# Side-chain changes in a nanobody against alpha-1-acid glycoprotein

The target is alpha-1-acid glycoprotein: MALPWALAVLSLLPLLDAQDLECANTKPVPITNATLERLSGKWFYIASVFRHPKYYQSAKEIQAAFFYLTPNIMENVILLREYTTMDDQCIYNSSYLGVQRENGTLSKYEGGTQHFAYLLFTKDPKTYMFSFYPEDELNRGLVFYADKQEVTQEQLREFYEALKCMGLQGMEILYTDGKKDLCGPLEKQHEEERKKENKSSQVDT

The starting binder is a 115-residue nanobody: QLQLVESGGGLVQAGGSMRLSCAASRNIQYTRVGWHRQAPGKQRELVAKIVGTKLTYADSVKGRFTISRDNTKNTVYLQMNSLKVEDTAVYYCAAFTGSSIDWYWGQGTQVTVSS

Predicted complex (target, then binder):
């Protein structure tokens, strides 16, 4: 009677294929000029999950955050201007992200170490994600960004699916709150300073 | 990259005073900055921090330590008064720059309080 083992073999194969197809959108793809052009502009930090306690604690302190990405396609860098609200205060920083086009990664040197994130796009051009340490089960993280603070449930569904694919489903999701933002005045001040600098540079050339 | 360099540590008798300095390599006006310490066999702990105009102190140092910042010199100070033997530690200057997932740390300066 060989029927029992034959039935067990037939029932395993379809499950593996279905799961691989569901998670294809969490794999990195090469970064192109079109990718960098899509990233240009203002983005909001919406939600995050971090497995590592240190990264979780840092992310938990963020009340609200937005930032500007300005790609330099020729130099493979992105100018990052960050406006973060924590401790009921505005924090600002300007830095550069490195672009590793073939790897699909962005990088930042911070705290004496180079940090890499995989750039993951969604179907919606108004959202994207960074995947941190996806091959490291202990240190994995995922961050969700959008072009507006308020996001739809459809937009969030892609974030939840990526969490599932990364084995982060069921962990605490840390949401920011745009009503807590305190960086609007500094953002306006910087915008006015840039307008003055651009006019002066054009006149003085 | 932001670099932090501490100075002013050393040996001091209990009840004495000491001032630590932290020179930053660039403007820190909008940077979360502070002092942490690590005693032998202990975990590193927050001592004091500045975020904007908000000052925060550990309970163990309130009334004895004062943190300040001179933005024109890109320098953070820790004035330590009424020092106790339990204040003996390596003191680290630290900064957090926006959406960073880690702190920028100085190399530390030893403070030893003798009885």
């Amino acid at each position: 009677m060989a029927l029992p083992w034959a039935l067990a073999v037939l029932s395993l194969l379809p499950l593996l294929d279905a799961q691989d197809l569901e998670c294809a959108n969490t794999k990195p793809v090469p970064i192109t000029n079109a990718t960098l052009e899509r990233l240009s502009g203002k983005w909001f930090y919406i939600a995050s999950v971090f497995r590592h306690p240190k990264y979780y604690q840092s992310a938990k302190e963020i009340q609200a955050a937005f930032f500007y990405l300005t790609p330099n396609i020729m130099e493979n860098v992105i100018l990052l201007r960050e406006y973060t609200t924590m401790d009921d205060q505005c924090i600002y920083n300007s830095s550069y992200l490195g672009v590793q086009r073939e790897n699909g990664t962005l990088s930042k040197y911070e705290g004496g170490t180079q940090h890499f994130a995989y750039l993951l796009f969604t179907k919606d051009p108004k959202t994207y994600m960074f995947s941190f340490y996806p091959e490291d089960e202990l240190n994995r993280g995922l961050v969700f960004y959008a072009d507006k603070q308020e996001v739809t449930q459809e937009q969030l569904r892609e974030f939840y699916e990526a969490l599932k694919c990364m084995g982060l489903q069921g962990m605490e999701i840390l949401y920011t709150d745009g009503k807590k933002d305190l960086c609007g005045p500094l953002e306006k001040q910087h915008e006015e300073e840039r307008k003055k600098e651009n006019k002066s540079s054009q006149v003085d050339t | 990259q932001l670099q932090l360099v501490e100075s002013g540590g050393g040996l001091v008798q209990a009840g004495g005073s000491m001032r630590l300095s932290c020179a930053a390599s660039r403007n820190i006006q909008y940077t979360r900055v502070g002092w942490h310490r690590q005693a032998p066999g202990k975990q590193r702990e927050l001592v004091a921090k500045i975020v904007g105009t908000k000052l925060t102190y550990a309970d163990s140092v309130k009334g004895r330590f004062t943190i300040s910042r001179d933005n024109t010199k890109n320098t953070v100070y820790l004035q330590m008064n009424s020092l106790k033997v339990e204040d003996t530690a390596v003191y680290y200057c630290a900064a957090f720059t926006g959406s960073s997932i880690d702190w920028y740390w100085g190399q530390g300066t030893q403070v030893t309080v003798s009885s």

The target site spans strands carrying Glu82, Met86, Ile91, Tyr92, Asn93 and Glu110, and a helix carrying Tyr55 and Ser58. The nanobody meets it with all three binding loops, CDR1, CDR2 and CDR3. Numbering is sequential along each chain, with no antibody scheme.

All structures and outcomes here are computed rather than measured, so read every effect on binding as a prediction. Each trial changes the baseline, meaning the best design so far.

## Trial 1: G98K

Problem: Does G98K leave binding unchanged?

Solution: No, predicted binding falls sharply. Gly98 in CDR3 only grazes target Glu82, Thr84, Met86 and Ile91, and with lysine there is no reliable model of the complex. A long side chain probably lacks room here. Glycine stays.

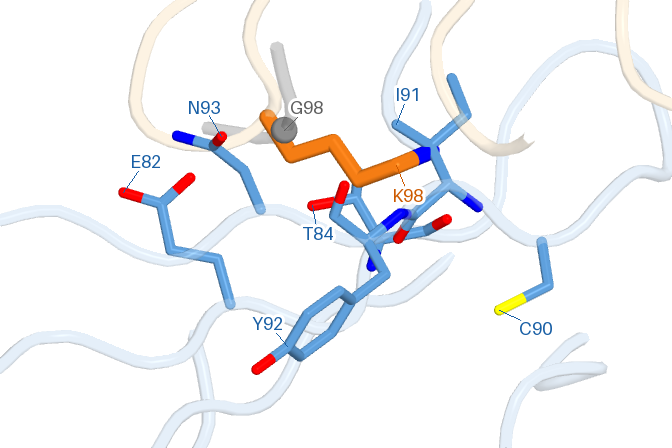
G98K overlaid on the baseline pose, with the old residue gray, the new orange, and target residues including Glu82, Thr84 and Ile91 blue. The close-ups each come from a single predicted structure, whose polar contacts are dashed; some don't hold up in repeat predictions, and the text doesn't count them.

## Trial 2: S99R

Problem: Does S99R compromise recognition of the target?

Solution: Yes, predicted recognition is severely compromised. Ser99 in CDR3 hydrogen-bonds to target Glu82 through both backbone and side chain. Arginine could in principle pair with that glutamate, but the variant cannot be placed confidently, suggesting that bulk outweighs charge. The baseline stands.

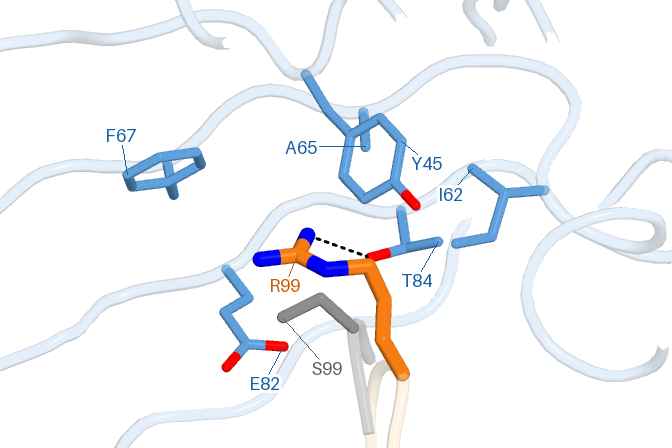
S99R among target Tyr45, Ile62, Glu82 and Thr84.

## Trial 3: I101V

Problem: Should I expect I101V to boost binding?

Solution: No, expect little change. Ile101 in CDR3 rests against target Tyr55, and its backbone hydrogen-bonds to Glu110. The smaller valine touches target Tyr55 and His115, perhaps offsetting the loss of that bond and of binder Ser99's backbone bond to target Glu82. Valine is not adopted.

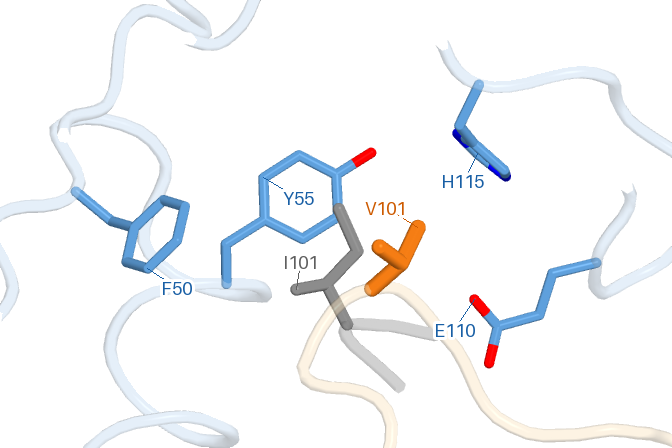
I101V near target Phe50, Tyr55, Glu110 and His115.

## Trial 4: Y104R

Problem: Does Y104R leave binding unchanged?

Solution: No, computed binding drops steeply. Tyr104 in CDR3 lies against target Glu110, whereas the arginine variant has no dependable pose. A positive charge near glutamate looks attractive, so the contacts do not explain the loss. The baseline keeps tyrosine.

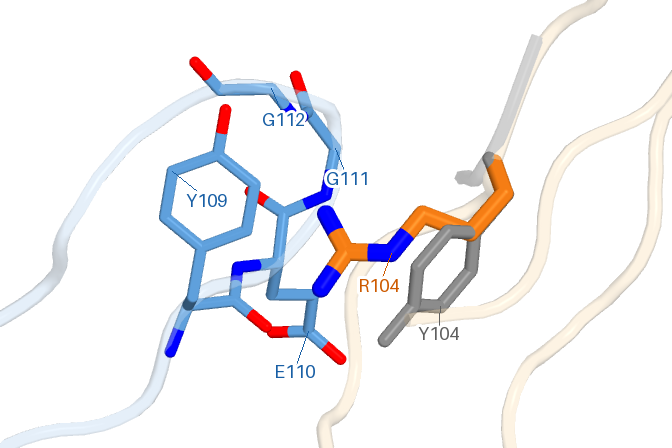
Y104R overlaid on the baseline pose beside target Tyr109, Glu110 and Gly111.

## Trial 5: Y30V

Problem: Does Y30V compromise recognition of the target?

Solution: Yes, modelled recognition suffers badly. Tyr30 in CDR1 packs against target Ile91, Tyr92 and Leu186 and pairs backbone to backbone with Tyr92. Valine leaves the binding geometry uncertain, plausibly because it cannot cover the surface that the ring does. Tyr30 remains.

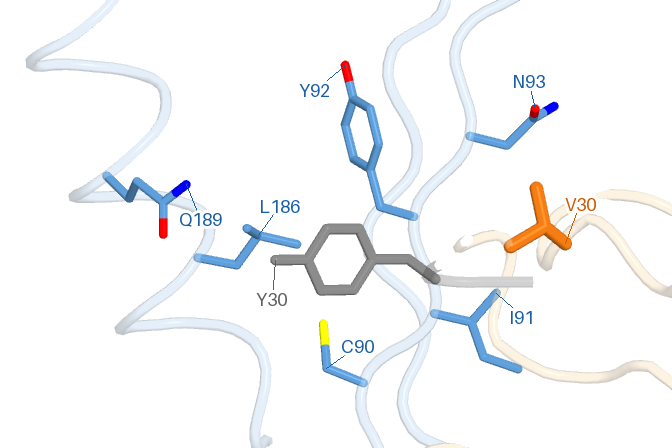
Y30V overlaid on the baseline pose near target Ile91, Tyr92 and Leu186.

## Trial 6: G98Y

Problem: Should I expect G98Y to boost binding?

Solution: No, expect a large decline. Glycine's faint contacts with the target strands might suggest space to fill, yet tyrosine, like lysine, yields no trustworthy pose. The loop may need glycine's small size or its backbone freedom. The baseline is unchanged.

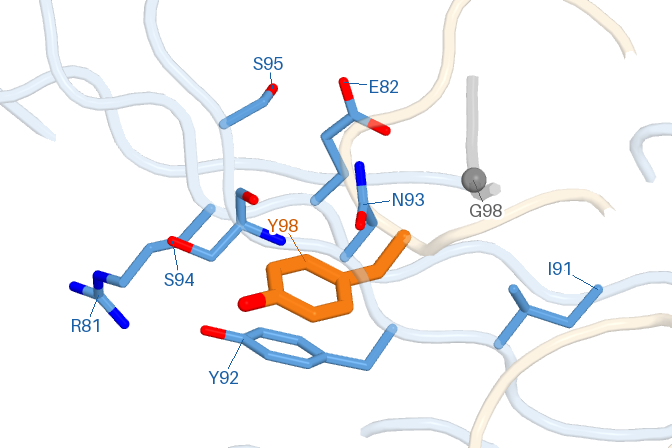
G98Y overlaid on the baseline pose near target Glu82, Ile91 and Asn93.

## Trial 7: S100N

Problem: Does S100N leave binding unchanged?

Solution: Yes, predicted binding is about the same. Ser100 in CDR3 hydrogen-bonds to target Glu110, while asparagine leans on that residue and bonds to target Lys108. Binder Ser99 loses its backbone bond to target Glu82. The polar exchange appears roughly even, and serine stays.

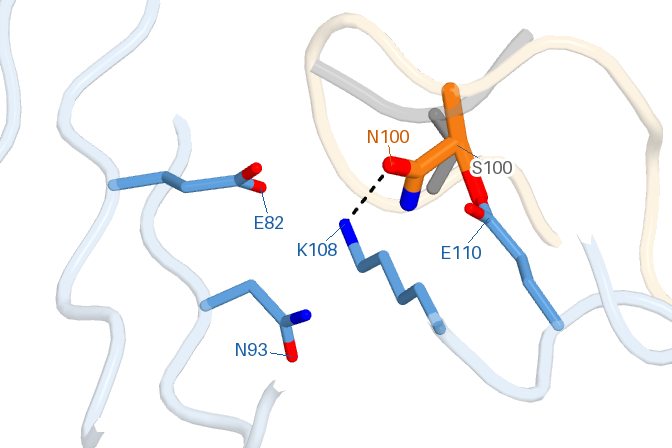
S100N with target Glu82, Asn93, Lys108 and Glu110.

## Trial 8: I101L

Problem: Does I101L compromise recognition of the target?

Solution: No, predicted recognition improves greatly. Where isoleucine touches target Tyr55, leucine nestles against Phe50, Ser58 and Ala59, and its backbone bond moves from target Glu110 to Ser58. Binder Asp102 and Tyr104 gain packing against target Lys54 and Gly111, respectively. Leucine is the same size but branches farther from the backbone, which likely suits this largely nonpolar patch. I101L joins the baseline.

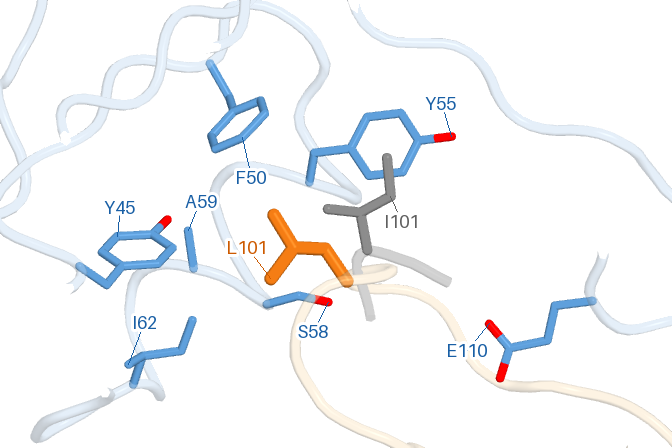
I101L among target Phe50, Tyr55, Ser58 and Ala59.

## Trial 9: T97S

Problem: Should I expect T97S to boost binding?

Solution: No, expect a steep decline. In this baseline, Thr97 in CDR3 packs against target Asn93 and hydrogen-bonds to Glu110. Serine bonds to target Lys108 instead, and binder Val51 loses its packing against target Asp87. Threonine's methyl group may both provide contact and orient the hydroxyl. Thr97 is kept.

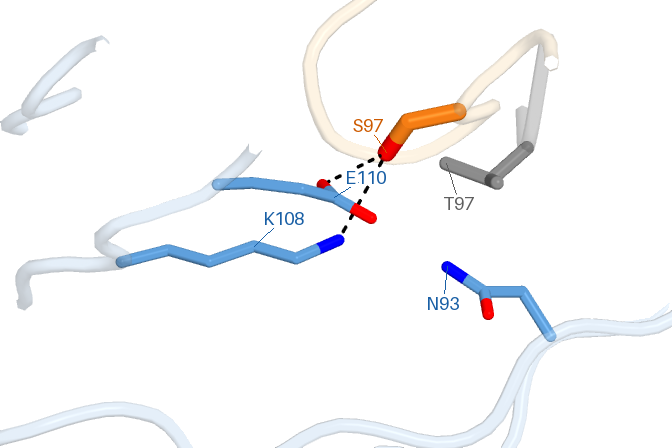
T97S beside target Asn93, Lys108 and Glu110.

## Trial 10: T97H

Problem: Does T97H leave binding unchanged?

Solution: No, modelled binding is far weaker. Histidine packs against and hydrogen-bonds to both of threonine's target partners, Asn93 and Glu110, so contacts alone do not explain the result. Fitting the ring may strain the loop. The baseline stands.

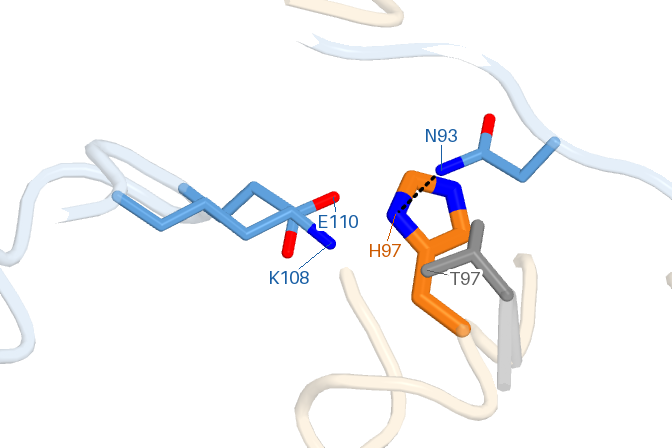
T97H beside target Asn93, Lys108 and Glu110.

## Trial 11: L101N

Problem: Does L101N compromise recognition of the target?

Solution: Yes, computed recognition is heavily compromised. Leucine's fit against target Phe50, Ser58 and Ala59 gives way to a complex that cannot be modelled reliably. Asparagine has a similar outline, but burying its polar amide here is probably costly. Leucine stays.

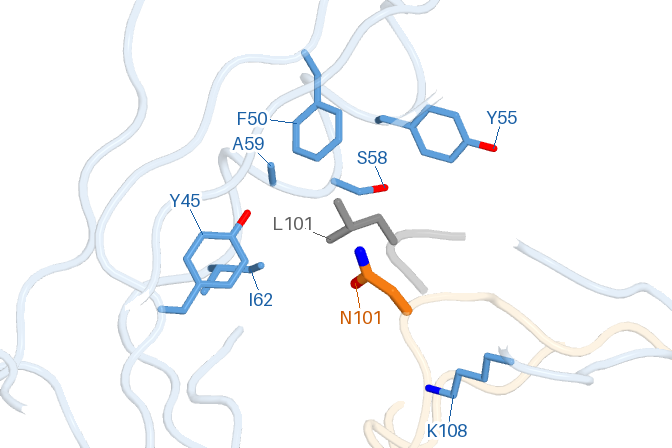
L101N overlaid on the baseline pose near target Phe50, Tyr55, Ser58 and Ala59.

## Trial 12: Y104S

Problem: Should I expect Y104S to boost binding?

Solution: No, expect essentially no change. The tyrosine ring lies against target Glu110 and Gly111, and serine replaces that packing with a hydrogen bond to Glu110, which seems to compensate. The change is not carried forward.

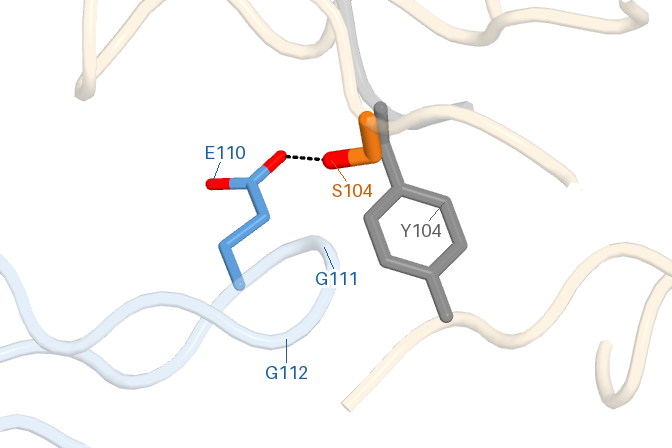
Y104S next to target Glu110, Gly111 and Gly112.

## Trial 13: S99A

Problem: Does S99A leave binding unchanged?

Solution: No, predicted binding goes up. Alanine gives up serine's side-chain bonds to target Glu82 and Lys108, but touches Tyr45 and makes backbone bonds to Thr84 as well as Glu82. Binder Ser100 now also bonds to target Glu82, which may make the lost hydroxyl dispensable.

Elsewhere, binder Arg32 trades its salt bridge with target Asp87 for packing against Ile91. Binder Leu101 loses its backbone bond to target Ser58, and binder Asp102 its packing against target Lys54. S99A joins the baseline.

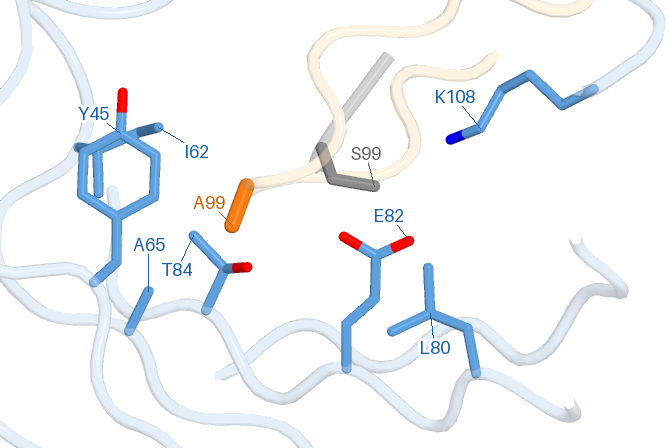
S99A among target Tyr45, Glu82, Thr84 and Lys108.

## Trial 14: T97N

Problem: Does T97N compromise recognition of the target?

Solution: Yes, a major loss of recognition is predicted. Thr97 still rests on target Asn93, while asparagine yields no convincing pose. With serine and histidine also faring poorly, threonine's compact, branched shape seems to matter beyond polarity alone. It remains in place.

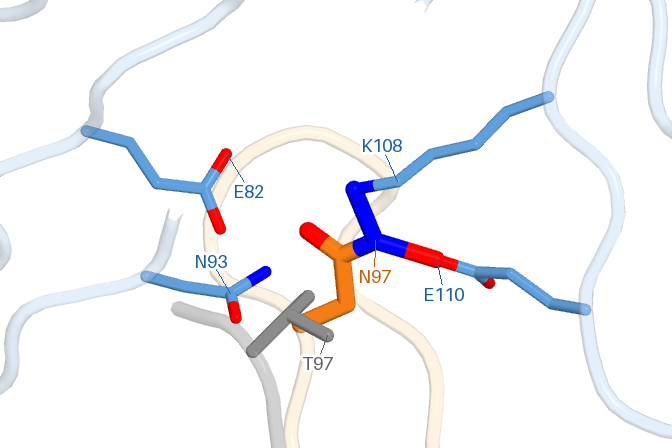
T97N near target Glu82, Asn93, Lys108 and Glu110.

## Trial 15: Y104S with Ala99 present

Problem: Should I expect Y104S to boost binding on this baseline?

Solution: No, expect a decline. Tyr104 now only brushes target Asn93 and Ser95, and serine merely grazes target Glu110. Binder Arg26 loses a bond to the backbone of target Ser94, and binder Arg32 its packing against target Ile91, although binder Asp102 gains contact with target Glu110. The same change is neutral in trial 12, possibly thanks to a serine hydrogen bond that is absent here. Tyrosine stays.

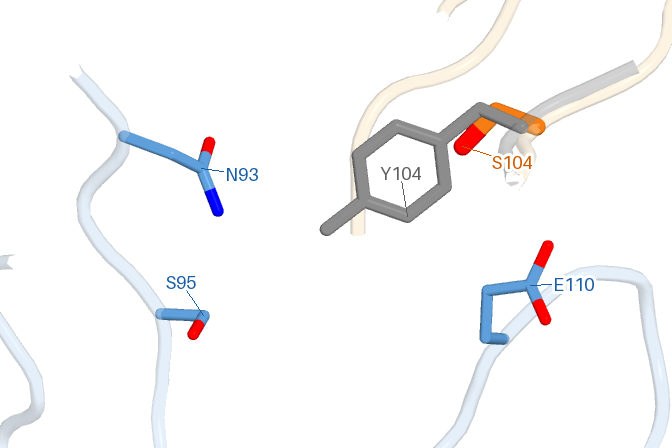
Y104S with target Asn93, Ser95 and Glu110.

## Trial 16: T53S

Problem: Does T53S leave binding unchanged?

Solution: Yes, computed binding hardly moves. Thr53 in CDR2 makes a backbone hydrogen bond to target Gln89, whereas serine has only glancing contact with it. Neither that bond nor the methyl group appears decisive. The baseline keeps threonine.

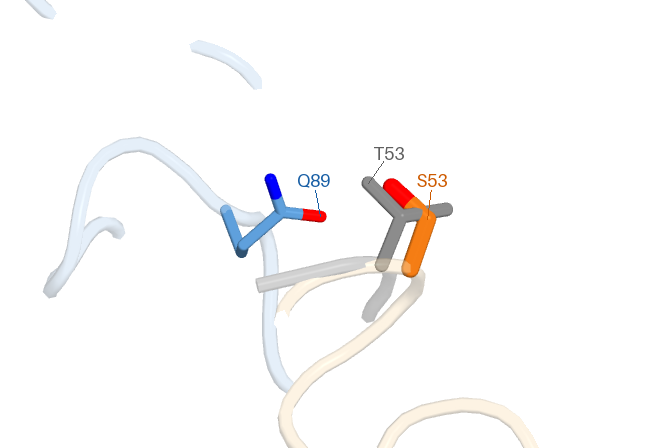
T53S beside target Gln89.

## Trial 17: F96L

Problem: Does F96L compromise recognition of the target?

Solution: Yes, predicted recognition is far poorer. Phe96 in CDR3 presses against target Ser58 and Met86, but leucine finds no lasting contact and the nanobody shifts. Binder Arg32 and Lys49 lose their salt bridges to target Glu61 and Asp87, and binder Thr97 comes off target Asn93, while binder Ser100 gains a bond to target Glu110. The ring probably braces the wider interface, and it is retained.

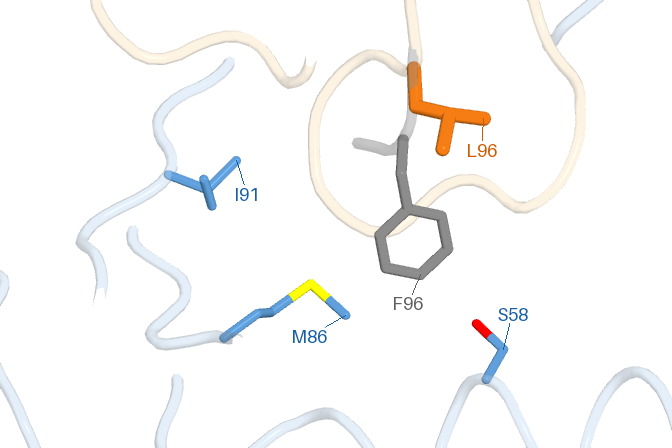
F96L near target Ser58, Met86 and Ile91.

## Trial 18: T31L

Problem: Should I expect T31L to boost binding?

Solution: Yes, a boost is predicted. Thr31 in CDR1 scarcely reaches target Ile91 and Tyr92, while the longer leucine packs against Asn93. Binder Thr53 and Trp103 gain hydrogen bonds to target Gln89 and Ser58, respectively. Binder Arg26 loses its bond to target Ser94, and binder Arg32 its packing against target Ile91. The added reach may seat the nanobody better overall, and T31L joins the baseline.

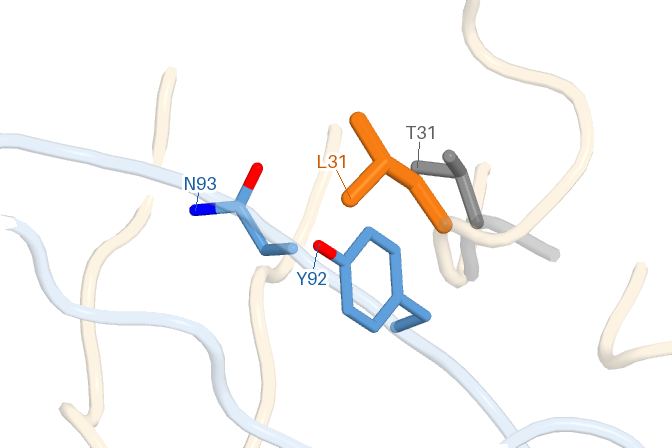
T31L beside target Tyr92 and Asn93.

## The resulting design

The best design overall combines T31L, S99A and I101L, has a confidently modelled interface, and is predicted to bind far better than the start: QLQLVESGGGLVQAGGSMRLSCAASRNIQYLRVGWHRQAPGKQRELVAKIVGTKLTYADSVKGRFTISRDNTKNTVYLQMNSLKVEDTAVYYCAAFTGASLDWYWGQGTQVTVSS

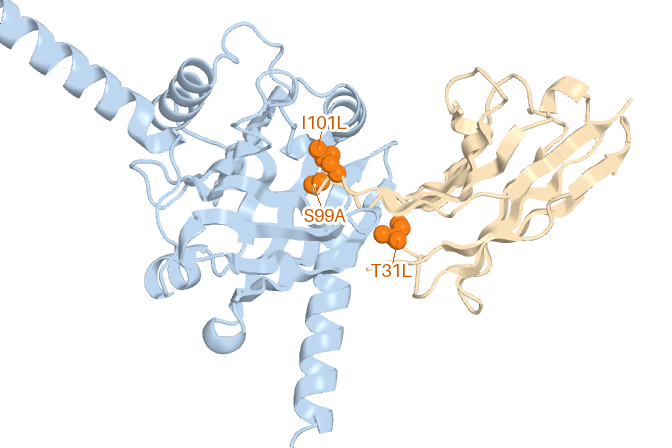
The whole complex, with the target pale blue, the binder pale orange, and the T31L, S99A and I101L side chains as orange spheres.

## What this target wants from a binder

The predictions favor a closely fitted CDR3: an aromatic ring at 96, threonine at 97, glycine at 98, a small alanine at 99, and leucine at 101 against target Phe50, Tyr55, Ser58 and Ala59. The binder backbone at 99 and 100 supplies hydrogen bonds to target Glu82.

In CDR1, they favor the Tyr30 ring against target Tyr92 and Leu186, with leucine at 31 reaching target Asn93. In CDR2, Lys49 forms a salt bridge with target Asp87, though no trial substitutes it. Binder positions 53 and 100 each tolerate the small polar alternative tried.

The predictions argue against bulk at binder positions 98 and 99, replacing Thr97, a polar side chain at 101, and losing the rings at 30 and 96. At 104, tyrosine is the safest choice tried, since arginine fares badly and serine's effect depends on the rest of the loop.